# Edits to a Minibinder Against a MerR-Family Transcriptional Regulator

The target is a MerR family transcriptional regulator from Actinomycetes; the sequence shown may be one domain of it.

Target sequence: MEHLLPGAVYAIIPTRPRRMDLDAFADAAGIHPELARRLVRLGLLDPERDPSGRLWFAPAQVAAYARLERLRTGLCLNYAALGLVVELLDRIAELERDLRTRHQTGGRTWTPTA

Starting binder sequence: HNNGPSREGGEEESRRLIAEGRRVLREAEEEGVEDPKLRRYLALIMQLVERLRKTEDPETAELTRKVLRAAIEYYRRYAAAQ

The predicted pose of the binder on its target:
């Protein structure tokens, strides 16, 4: 329901000057554009791709990159391994959220047998 | 407030995970594992074992344990599916 707002006039087009092309993103993130391309190929960044194939980055992706870099240096990983770690951490967070919900609303993960 | 005797629980788990990770790496080398997905996990396990062995920071150690445990579990799951 959220992507269809009848009568919504905010965000009418001259919205925030938010998306950046590859070079602008790389500059904002403080990295070489080739590294930015590599991160996209590795699935660590998820920019929009327009019909001509150009990449467009949201401003939040600069902060997302900064968090990735902190994780990479903190665990001393190469970029290939970083992608797998991010997947694992996302999976762990999902499971932890599910466990918390079960404890609060109906965490009947097992029942004792008589 | 934390239970004092279990402060060493993290170090014991680190020791266990390092040993398990090293065992996984040895077994994979002996079997000649070549599947690219499995090899990505093996490379990660190697890196995490080394990080966990060297880190003195408790928060880094806990994060490293969490990820290493998951990496070993998912490696075994994918290996069993082969």
């Amino acid at each position: 329901m959220e992507h269809l707002l009848p009568g919504a006039v905010y965000a009418i087009i001259p919205t925030r000057p938010r998306r950046m092309d590859l070079d602008a993103f790389a500059d904002a993130a403080g990295i070489h554009p080739e590294l930015a391309r590599r991160l996209v190929r590795l699935g660590l960044l998820d920019p929009e791709r327009d019909p001509s194939g150009r990449l467009w980055f949201a401003p939040a992706q600069v902060a997302a990159y900064a968090r990735l870099e902190r994780l990479r240096t903190g665990l001393c990983l190469n970029y290939a391994a970083l992608g797998l770690v991010v997947e694992l951490l996302d999976r762990i967070a999902e499971l932890e959220r599910d466990l918390r919900t079960r404890h609060q609303t109906g965490g009947r993960t097992w029942t004792p047998t008589a | 407030h934390n239970n004092g005797p279990s402060r060493e629980g993290g170090e014991e788990e680190s020791r266990r995970l390092i040993a398990e990770g090293r065992r996984v790496l040895r077994e994979a080398e002996e079997e000649g594992v070549e599947d690219p997905k499995l090899r990505r996990y093996l490379a990660l396990i190697m890196q995490l074992v080394e990080r966990l062995r060297k880190t003195e920071d408790p928060e880094t150690a806990e994060l490293t344990r969490k990820v290493l445990r998951a990496a070993i579990e998912y490696y075994r799951r994918y290996a069993a599916a082969q």

Every structure and every effect on binding described here was computed, by modelling and scoring the interface, and none was measured in an experiment.

## Trial 1: K66D and Y74H

K66D with Y74H in the binder: predicted to be a far poorer binder than the starting design, which remained the current lead. Both positions sit on the binder's helix 3. Lys66 had rested against the target's Ile92 and formed a salt bridge with its Glu96, while Tyr74 had touched Leu88 and Arg91 and hydrogen-bonded to Arg91. The model settled on no reliable arrangement for the variant. One likely factor is charge: Asp66 would repel Glu96 where lysine had attracted it.

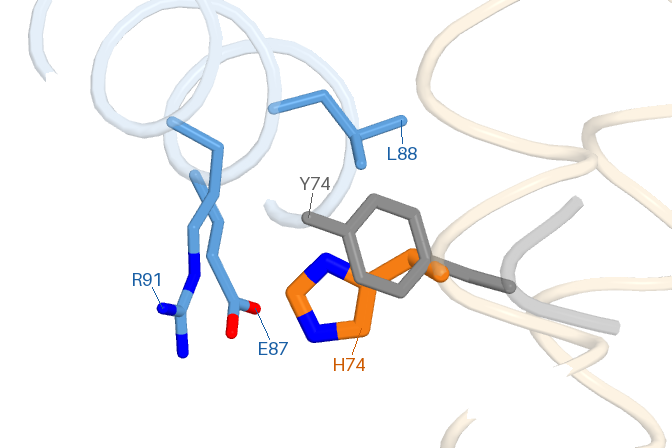
Y74H in the binder, with the old side chain in gray, the new one in orange and the target's Glu87, Leu88 and Arg91 in blue. Dashes in these pictures mark polar contacts in a single prediction; the discussion ignores those that don't recur across predictions.

## Trial 2: R51S

When R51S was introduced, what the model showed was tighter binding, and the variant became the current lead. Arg51, on the binder's helix 2, had hydrogen-bonded through its side chain to the backbone of the target's Gly74 and lain against Leu75 and Cys76. Ser51 gave up those broader contacts but made a hydrogen bond to the backbone of Leu75. This was a single swap, so the predicted gain belongs to it. A small polar side chain probably suited this spot better than a long charged one.

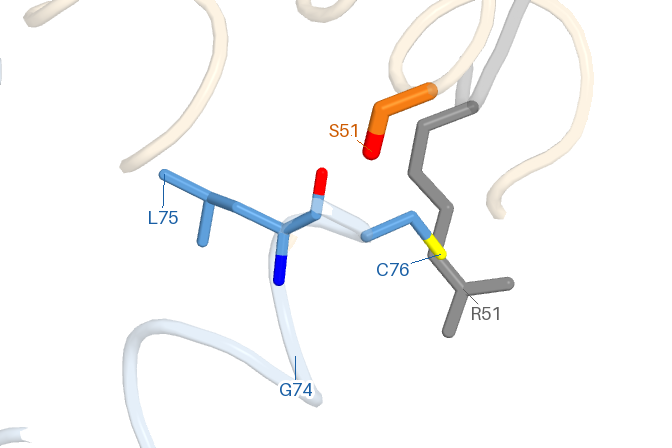
R51S in the binder, beside the target's Gly74, Leu75 and Cys76.

## Trial 3: Y41E

Against the target, the Y41E variant was predicted to perform far worse than the current lead, which was kept. Tyr41 sits on the binder's helix 2, where its ring lay against the target's Leu84. With glutamate there, the predicted complex lost its definition, leaving no new contacts to read. The swap was made alone, so the predicted loss is its own. A negative charge facing a greasy leucine is a plausible cause.

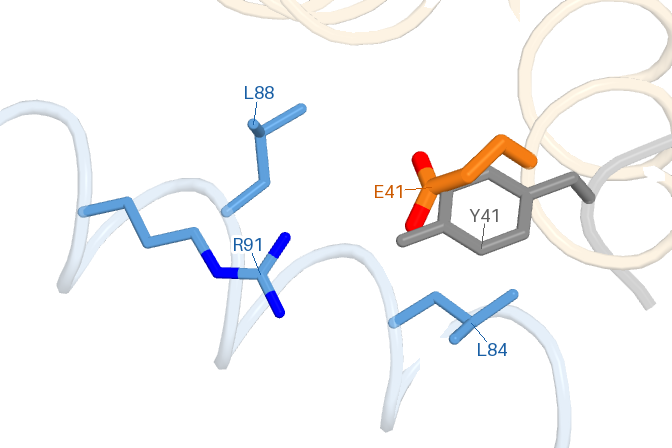
Y41E in the binder, with the target's Leu84, Leu88 and Arg91.

## Trial 4: Q47I and K66W

As a result of Q47I and K66W together, predicted affinity toward the target was lost by a wide margin, and the current lead stayed in place. On the binder's helix 2, Gln47 had used its side chain to hydrogen-bond to the backbone of the target's Asn78. On helix 3, Lys66 had touched Ile92 and paired with Glu96. The variant's pose could not be trusted. Neither new side chain can replace the polar partner it displaced, which may explain the result, though the two effects cannot be separated.

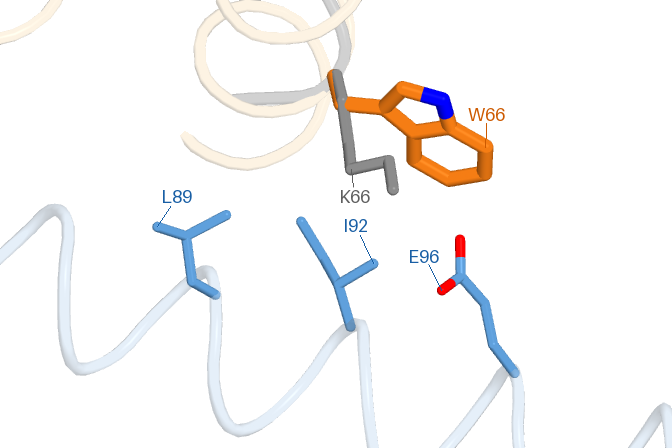
K66W in the binder, laid onto the earlier design's pose, near the target's Leu89, Ile92 and Glu96.

## Trial 5: V67E and A70L

V67E with A70L in the binder: predicted to be a far poorer binder than the current lead, which did not change. Both residues are on the binder's helix 3. Val67 had nestled against the target's Val85 and Leu89, and Ala70 had touched Ile92. No dependable interface was predicted after the swaps. Glutamate's charge was probably unwelcome among those hydrophobic residues, but the bulkier Leu70 may have contributed as well.

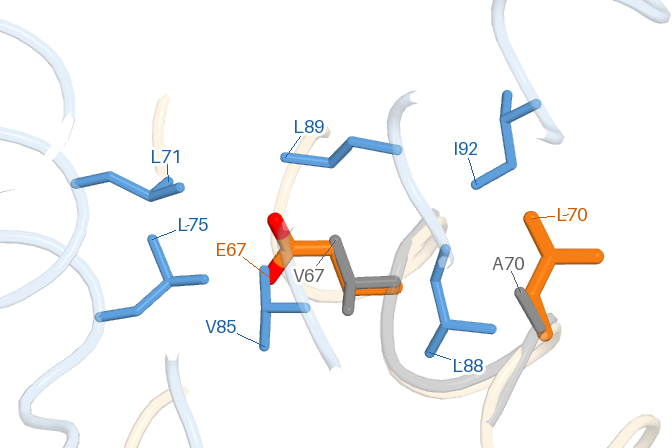
V67E and A70L in the binder, laid onto the earlier design's pose, around the target's Leu71, Leu75, Val85, Leu88, Leu89 and Ile92.

## Trial 6: R40Y, Y41L and S51T

When R40Y, Y41L and S51T were introduced together, what the model showed was much looser binding, so the current lead was retained. All three lie on the binder's helix 2. Arg40 and Tyr41 had both touched the target's Leu84, and Ser51 had hydrogen-bonded to the backbone of Leu75. The new arrangement was too uncertain to interpret. Leu41 is hydrophobic but lacks tyrosine's aromatic ring, which may have mattered; the trial cannot say which swap did the damage.

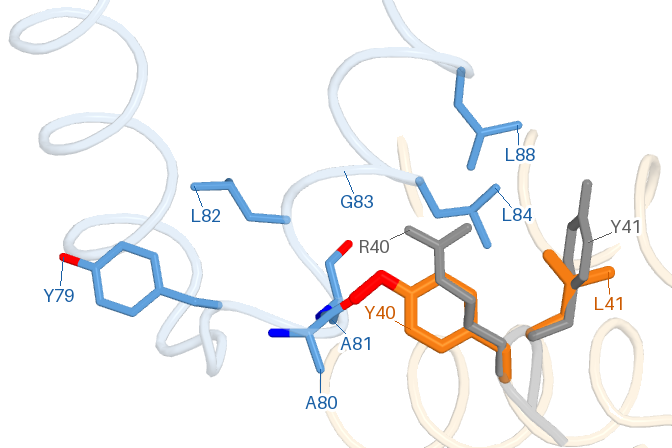
R40Y and Y41L in the binder, with the target's residues from Tyr79 to Leu84 and Leu88.

## Trial 7: H1W, Q47F and L63E

Against the target, the variant carrying H1W, Q47F and L63E was predicted to perform far worse than the current lead, which stood. His1, in the loop at the start of the binder, had no steady contact with the target. Gln47 on helix 2 had hydrogen-bonded to the backbone of Asn78, and Leu63 on helix 3 had rested on Leu75. The model gave no clear pose for the trio. Glu63 would have set a charge against Leu75, one possible reason among the three swaps.

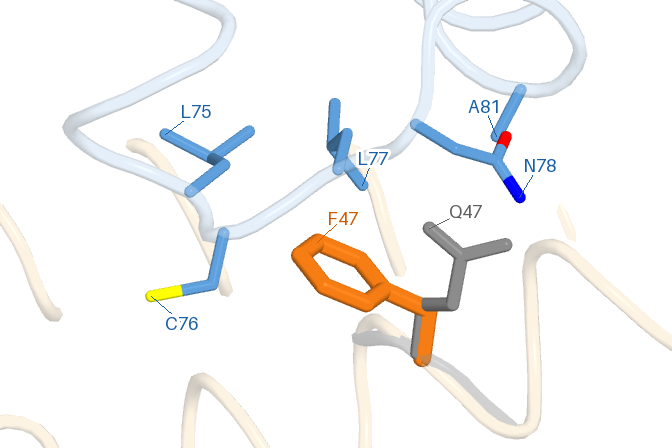
Q47F in the binder, laid onto the earlier design's pose, near the target's Leu75, Cys76, Leu77, Asn78 and Ala81.

## Trial 8: K66P

As a result of K66P, predicted affinity toward the target was lost, and heavily; the current lead was unchanged. Lys66 on the binder's helix 3 had combined contact with the target's Ile92 and a salt bridge to Glu96. With proline, the model could not place the interface with confidence. This swap was made alone, so the predicted loss is its own. Proline carries no charge to pair with Glu96 and tends to disrupt helices, and either could be responsible.

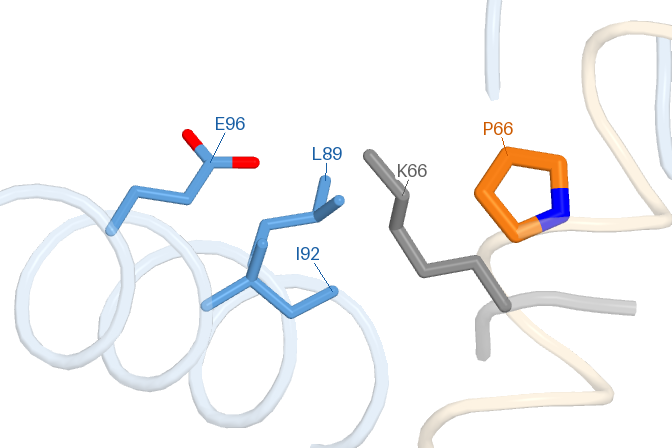
K66P in the binder, beside the target's Leu89, Ile92 and Glu96.

## Trial 9: R40L, Q47K and K66Y

R40L, Q47K and K66Y in the binder: predicted to be a far poorer binder than the current lead, which was kept. On helix 2, Arg40 had touched the target's Leu84, and Gln47 had hydrogen-bonded to the backbone of Asn78. On helix 3, Lys66 had met Ile92 and Glu96. The resulting complex was poorly defined. Tyr66 lacks the positive charge that had paired with Glu96, a likely contributor, but the other two swaps cannot be ruled out.

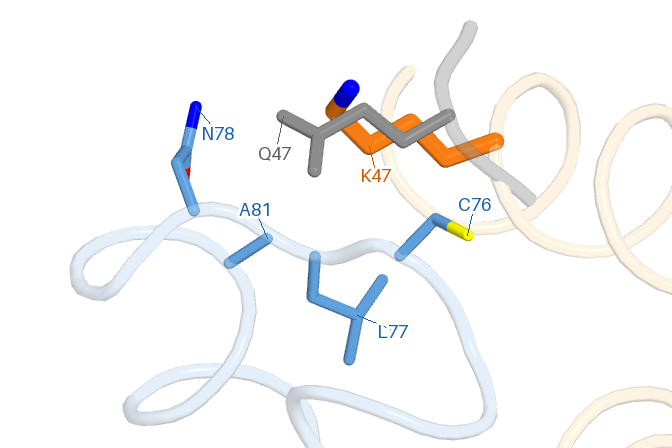
Q47K in the binder, with the target's Cys76, Leu77, Asn78 and Ala81.

## Trial 10: Y41W and T60Q

When Y41W and T60Q were introduced, what the model showed was looser binding, and the current lead held its place. Here the pose was readable. On helix 2, Trp41 kept the contact with the target's Leu84 and added Leu88. At helix 3, Gln60 rested more firmly on Gly74 than Thr60 had, and the binder's Thr64 now reached Leu75. Yet Lys66 lost its salt bridge with Glu96. That lost charge pairing may have outweighed the added contacts.

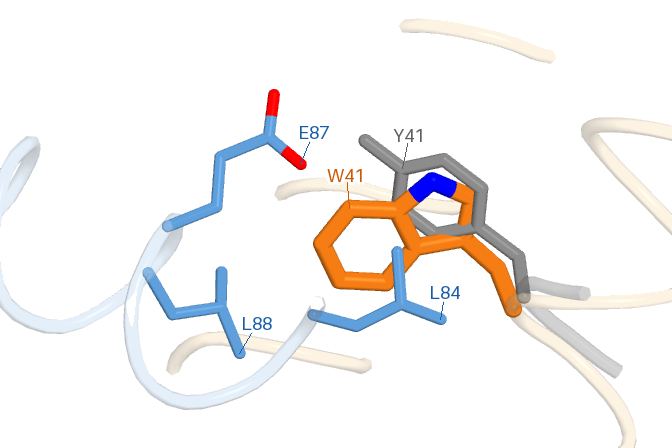
Y41W in the binder, near the target's Leu84, Glu87 and Leu88.

## Trial 11: L44A and T60I

Against the target, the variant with L44A and T60I was predicted to perform better than the current lead, and it took over that role. On helix 2, Ala44 kept Leu44's contact with the target's Leu84 but gave up Val85, which the binder's Leu48 now covered. On helix 3, Ile60 made firmer contact with Gly74 than Thr60 had. Elsewhere, Arg40 formed a salt bridge with Glu87, and Val67 reached Leu88. The smaller alanine may have let neighbors settle closer, though credit cannot be divided between the swaps.

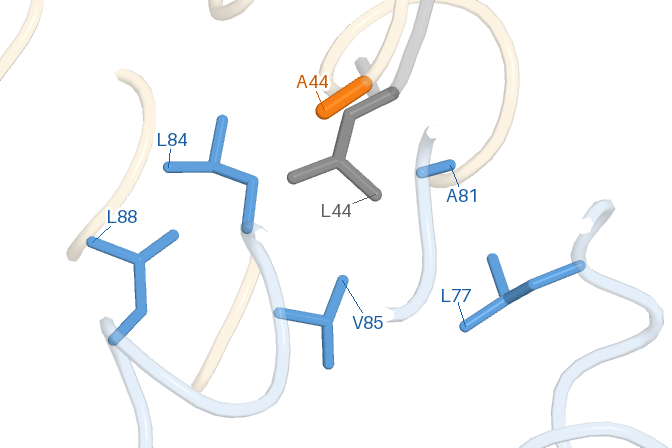
L44A in the binder, with the target's Leu77, Ala81, Leu84, Val85 and Leu88.

## Trial 12: A44L and S51K

As a result of A44L and S51K, predicted affinity toward the target was lost by a large margin, and the current lead remained. Both sit on the binder's helix 2. Ala44 had touched the target's Leu84; Ser51 had contacted Leu75 and hydrogen-bonded to its backbone. The model no longer offered a reliable interface. A44L restored the starting residue, and its extra bulk may have clashed with the newer arrangement, but S51K could equally be to blame.

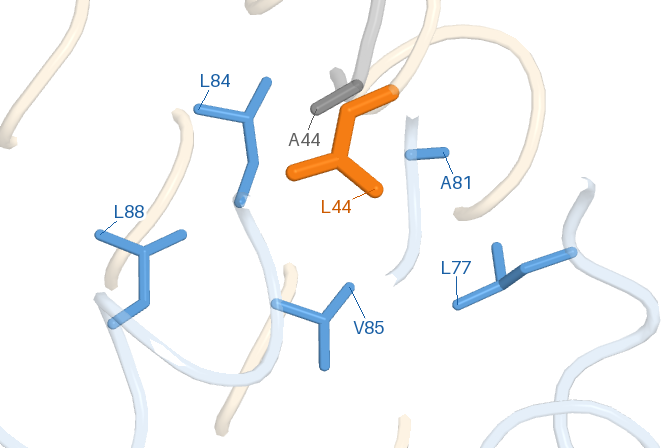
A44L in the binder, with the target's Leu77, Ala81, Leu84, Val85 and Leu88.

## Trial 13: A43S, T64N and I72L

A43S, T64N and I72L in the binder: predicted to be a better binder than the current lead, which this variant replaced. Asn64, on helix 3, made a firmer contact with the target's Leu75 than Thr64 had. Leu48, on helix 2, also gained contact with Leu77. Residues 43 on helix 2 and 72 on helix 3 had no steady contact with the target before or after, so the contacts do not show what they contributed. Asparagine's slightly larger side chain may have helped at position 64.

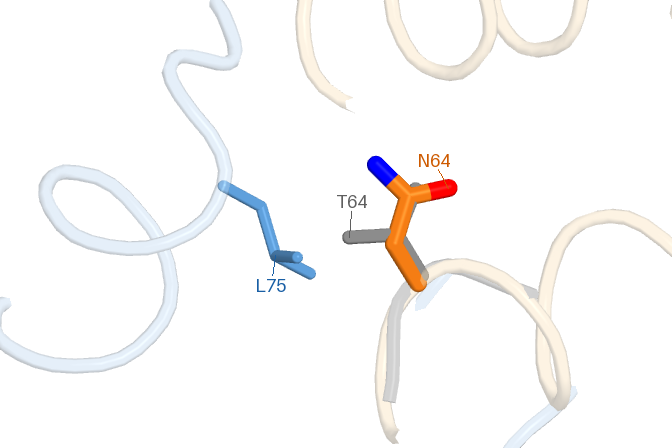
T64N in the binder, beside the target's Leu75.

## Trial 14: Y41H, K66Q and A70N

When Y41H, K66Q and A70N were introduced, what the model showed was much looser binding, so the current lead was kept. Much of the contact pattern survived: His41 still touched the target's Leu84, and Gln66 and Asn70 still touched Ile92. What disappeared was the salt bridge from position 66 to Glu96, along with the contact between the binder's Tyr74 and Leu88. Uncharged glutamine cannot form that salt bridge, a probable part of the loss, though not one this trial isolates.

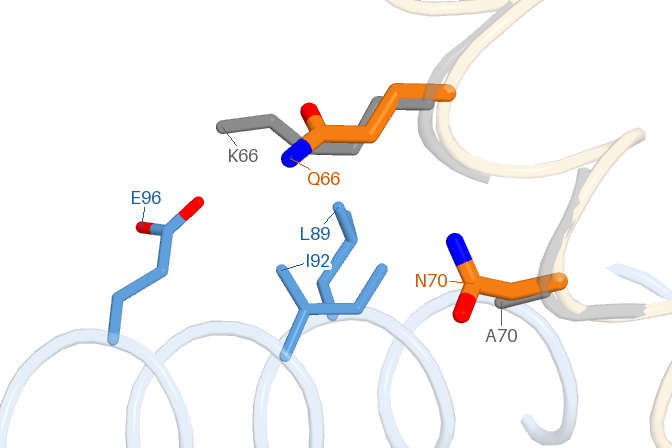
K66Q and A70N in the binder, near the target's Leu89, Ile92 and Glu96.

## Trial 15: L48W, S51E and A71S

Against the target, the variant with L48W, S51E and A71S was predicted to perform far worse than the current lead, which stayed. On helix 2, Leu48 had sat against the target's Leu77 and Val85, and Ser51 had hydrogen-bonded to the backbone of Leu75. Ala71, on helix 3, had only grazed Leu88. No trustworthy pose emerged. Tryptophan is far larger than leucine and may not have fitted, but the three swaps cannot be told apart.

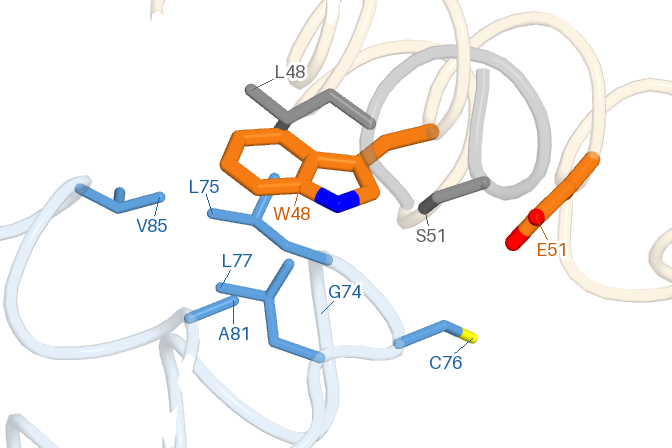
L48W and S51E in the binder, with the target's Gly74, Leu75, Cys76, Leu77, Ala81 and Val85.

## Trial 16: Y41F, N64V and K66H

As a result of Y41F, N64V and K66H, predicted affinity toward the target was lost to a large degree, and the current lead stood. Tyr41 on helix 2 had touched the target's Leu84. On helix 3, Asn64 had lain against Leu75, and Lys66 had contacted Ile92 and paired with Glu96. The model left the new interface unresolved. Histidine is usually mostly uncharged near neutral pH, so a weakened attraction to Glu96 is one possible cause.

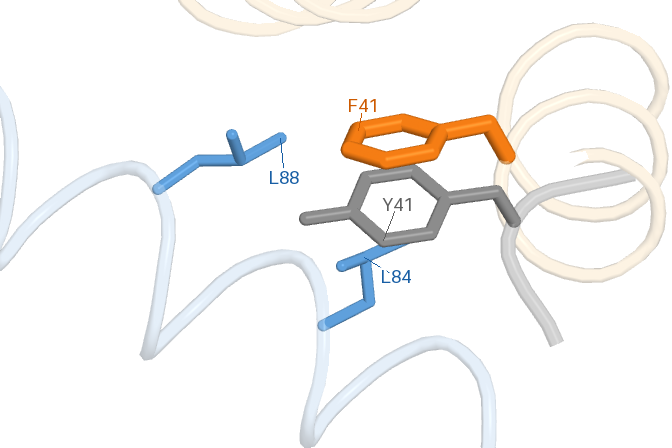
Y41F in the binder, beside the target's Leu84 and Leu88.

## Trial 17: V67L

V67L in the binder: predicted to be a far poorer binder than the current lead, which was retained. On helix 3, Val67 had touched the target's Val85, Leu88 and Leu89. Leu67 kept Val85 and Leu89 but lost Leu88, and Leu48 on helix 2 let go of Leu77. This single swap stayed hydrophobic, so the slightly larger side chain may have disturbed a close fit. The contacts lost seem modest for so large a predicted drop and explain it only in part.

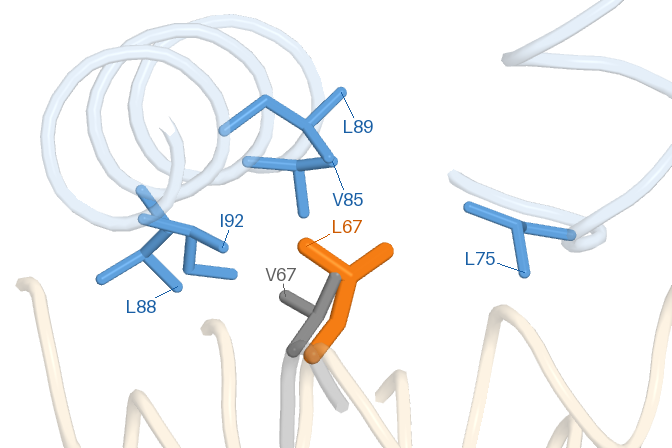
V67L in the binder, among the target's Leu75, Val85, Leu88, Leu89 and Ile92.

## Trial 18: Y41K, L48A and Y74Q

When Y41K, L48A and Y74Q were introduced, what the model showed was much looser binding, and the current lead did not change. On helix 2, Tyr41 had touched the target's Leu84, and Leu48 had covered Leu77 and Val85. On helix 3, Tyr74 had rested on Leu88 and Arg91. The prediction gave no firm pose. Together the swaps removed two aromatic rings and much of a leucine, so lost hydrophobic contact is a reasonable inference.

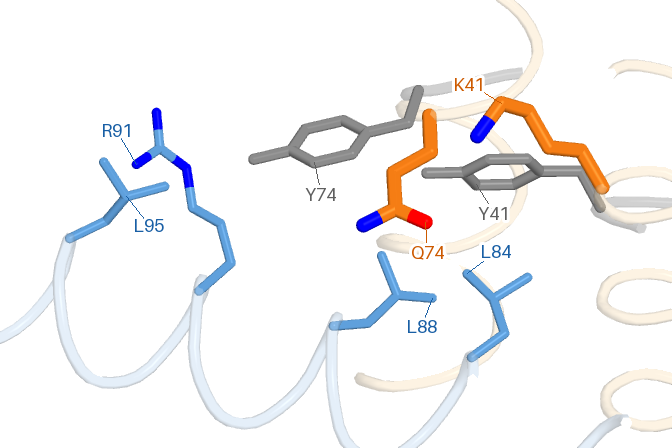
Y74Q and Y41K in the binder, laid onto the earlier design's pose, near the target's Leu84, Leu88, Arg91 and Leu95.

## Trial 19: R40F, Q47H and A71I

Against the target, the variant with R40F, Q47H and A71I was predicted to perform far worse than the current lead, which was kept. On helix 2, Arg40 had touched the target's Leu84 and paired with Glu87, while Gln47 had hydrogen-bonded to both the backbone and the side chain of Asn78. On helix 3, Ala71 had made only slight contact with Leu88. The new pose was not dependable. Phe40 cannot maintain a salt bridge with Glu87, which may account for part of the loss.

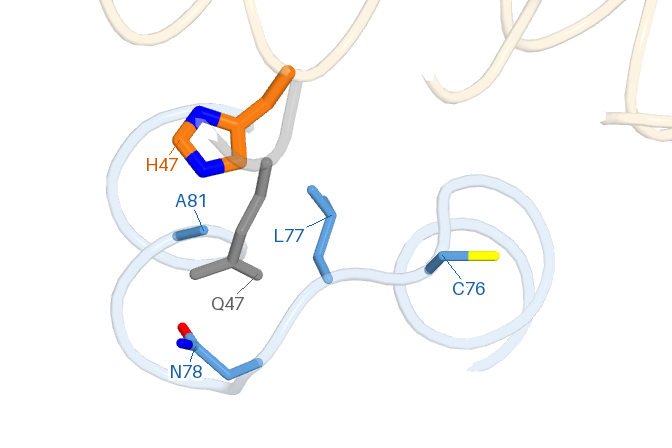
Q47H in the binder, with the target's Cys76, Leu77, Asn78 and Ala81.

## The overall best design

The variant from Trial 13 finished as the overall best, with predicted binding far better than the starting design's. It carries R51S, L44A, T60I, A43S, T64N and I72L.

Final binder sequence: HNNGPSREGGEEESRRLIAEGRRVLREAEEEGVEDPKLRRYLSAIMQLVESLRKTEDPEIAELNRKVLRAALEYYRRYAAAQ

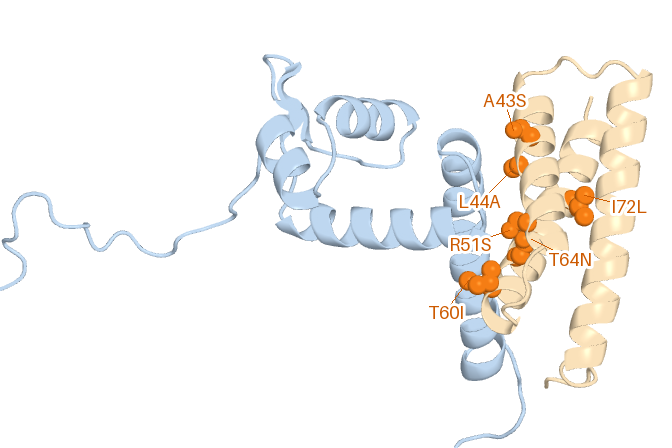
The whole final complex, with the target in pale blue, the binder in pale orange and the side chains that differ from the start as orange spheres.

## What this target wants from a binder

The predictions favor a hydrophobic center with polar and charged contacts around it. On the binder's helix 3, Val67 meets the target's Val85, Leu88 and Leu89, and even leucine alone was predicted to be much worse there. Leu48 and Leu63 add greasy contacts, and Ala70 is a small neighbor to Ile92; their replacements fared badly, but only in company.

Position 66 favors lysine, which can touch Ile92 and pair with Glu96. Six replacements were all predicted to be far worse, though only proline was tested alone. Arg40 may play a similar role with Glu87.

Tyrosine is favored at position 41, against Leu84, and glutamate alone was strongly disfavored. Tyr74 also appears useful, though its replacements were never isolated. Gln47 suits the polar site at Asn78, with the same caution.

At position 51, small, polar serine was favored over arginine in a clean comparison. Alanine at 44, isoleucine at 60 and asparagine at 64 came with predicted gains, but always alongside other swaps.

What the predictions advise against is acid facing the target's leucines or Glu96, loss of the positive charge at position 66, and added bulk at position 67. Extra contacts alone are no guarantee: Trial 10 gained several and was still predicted to bind less well.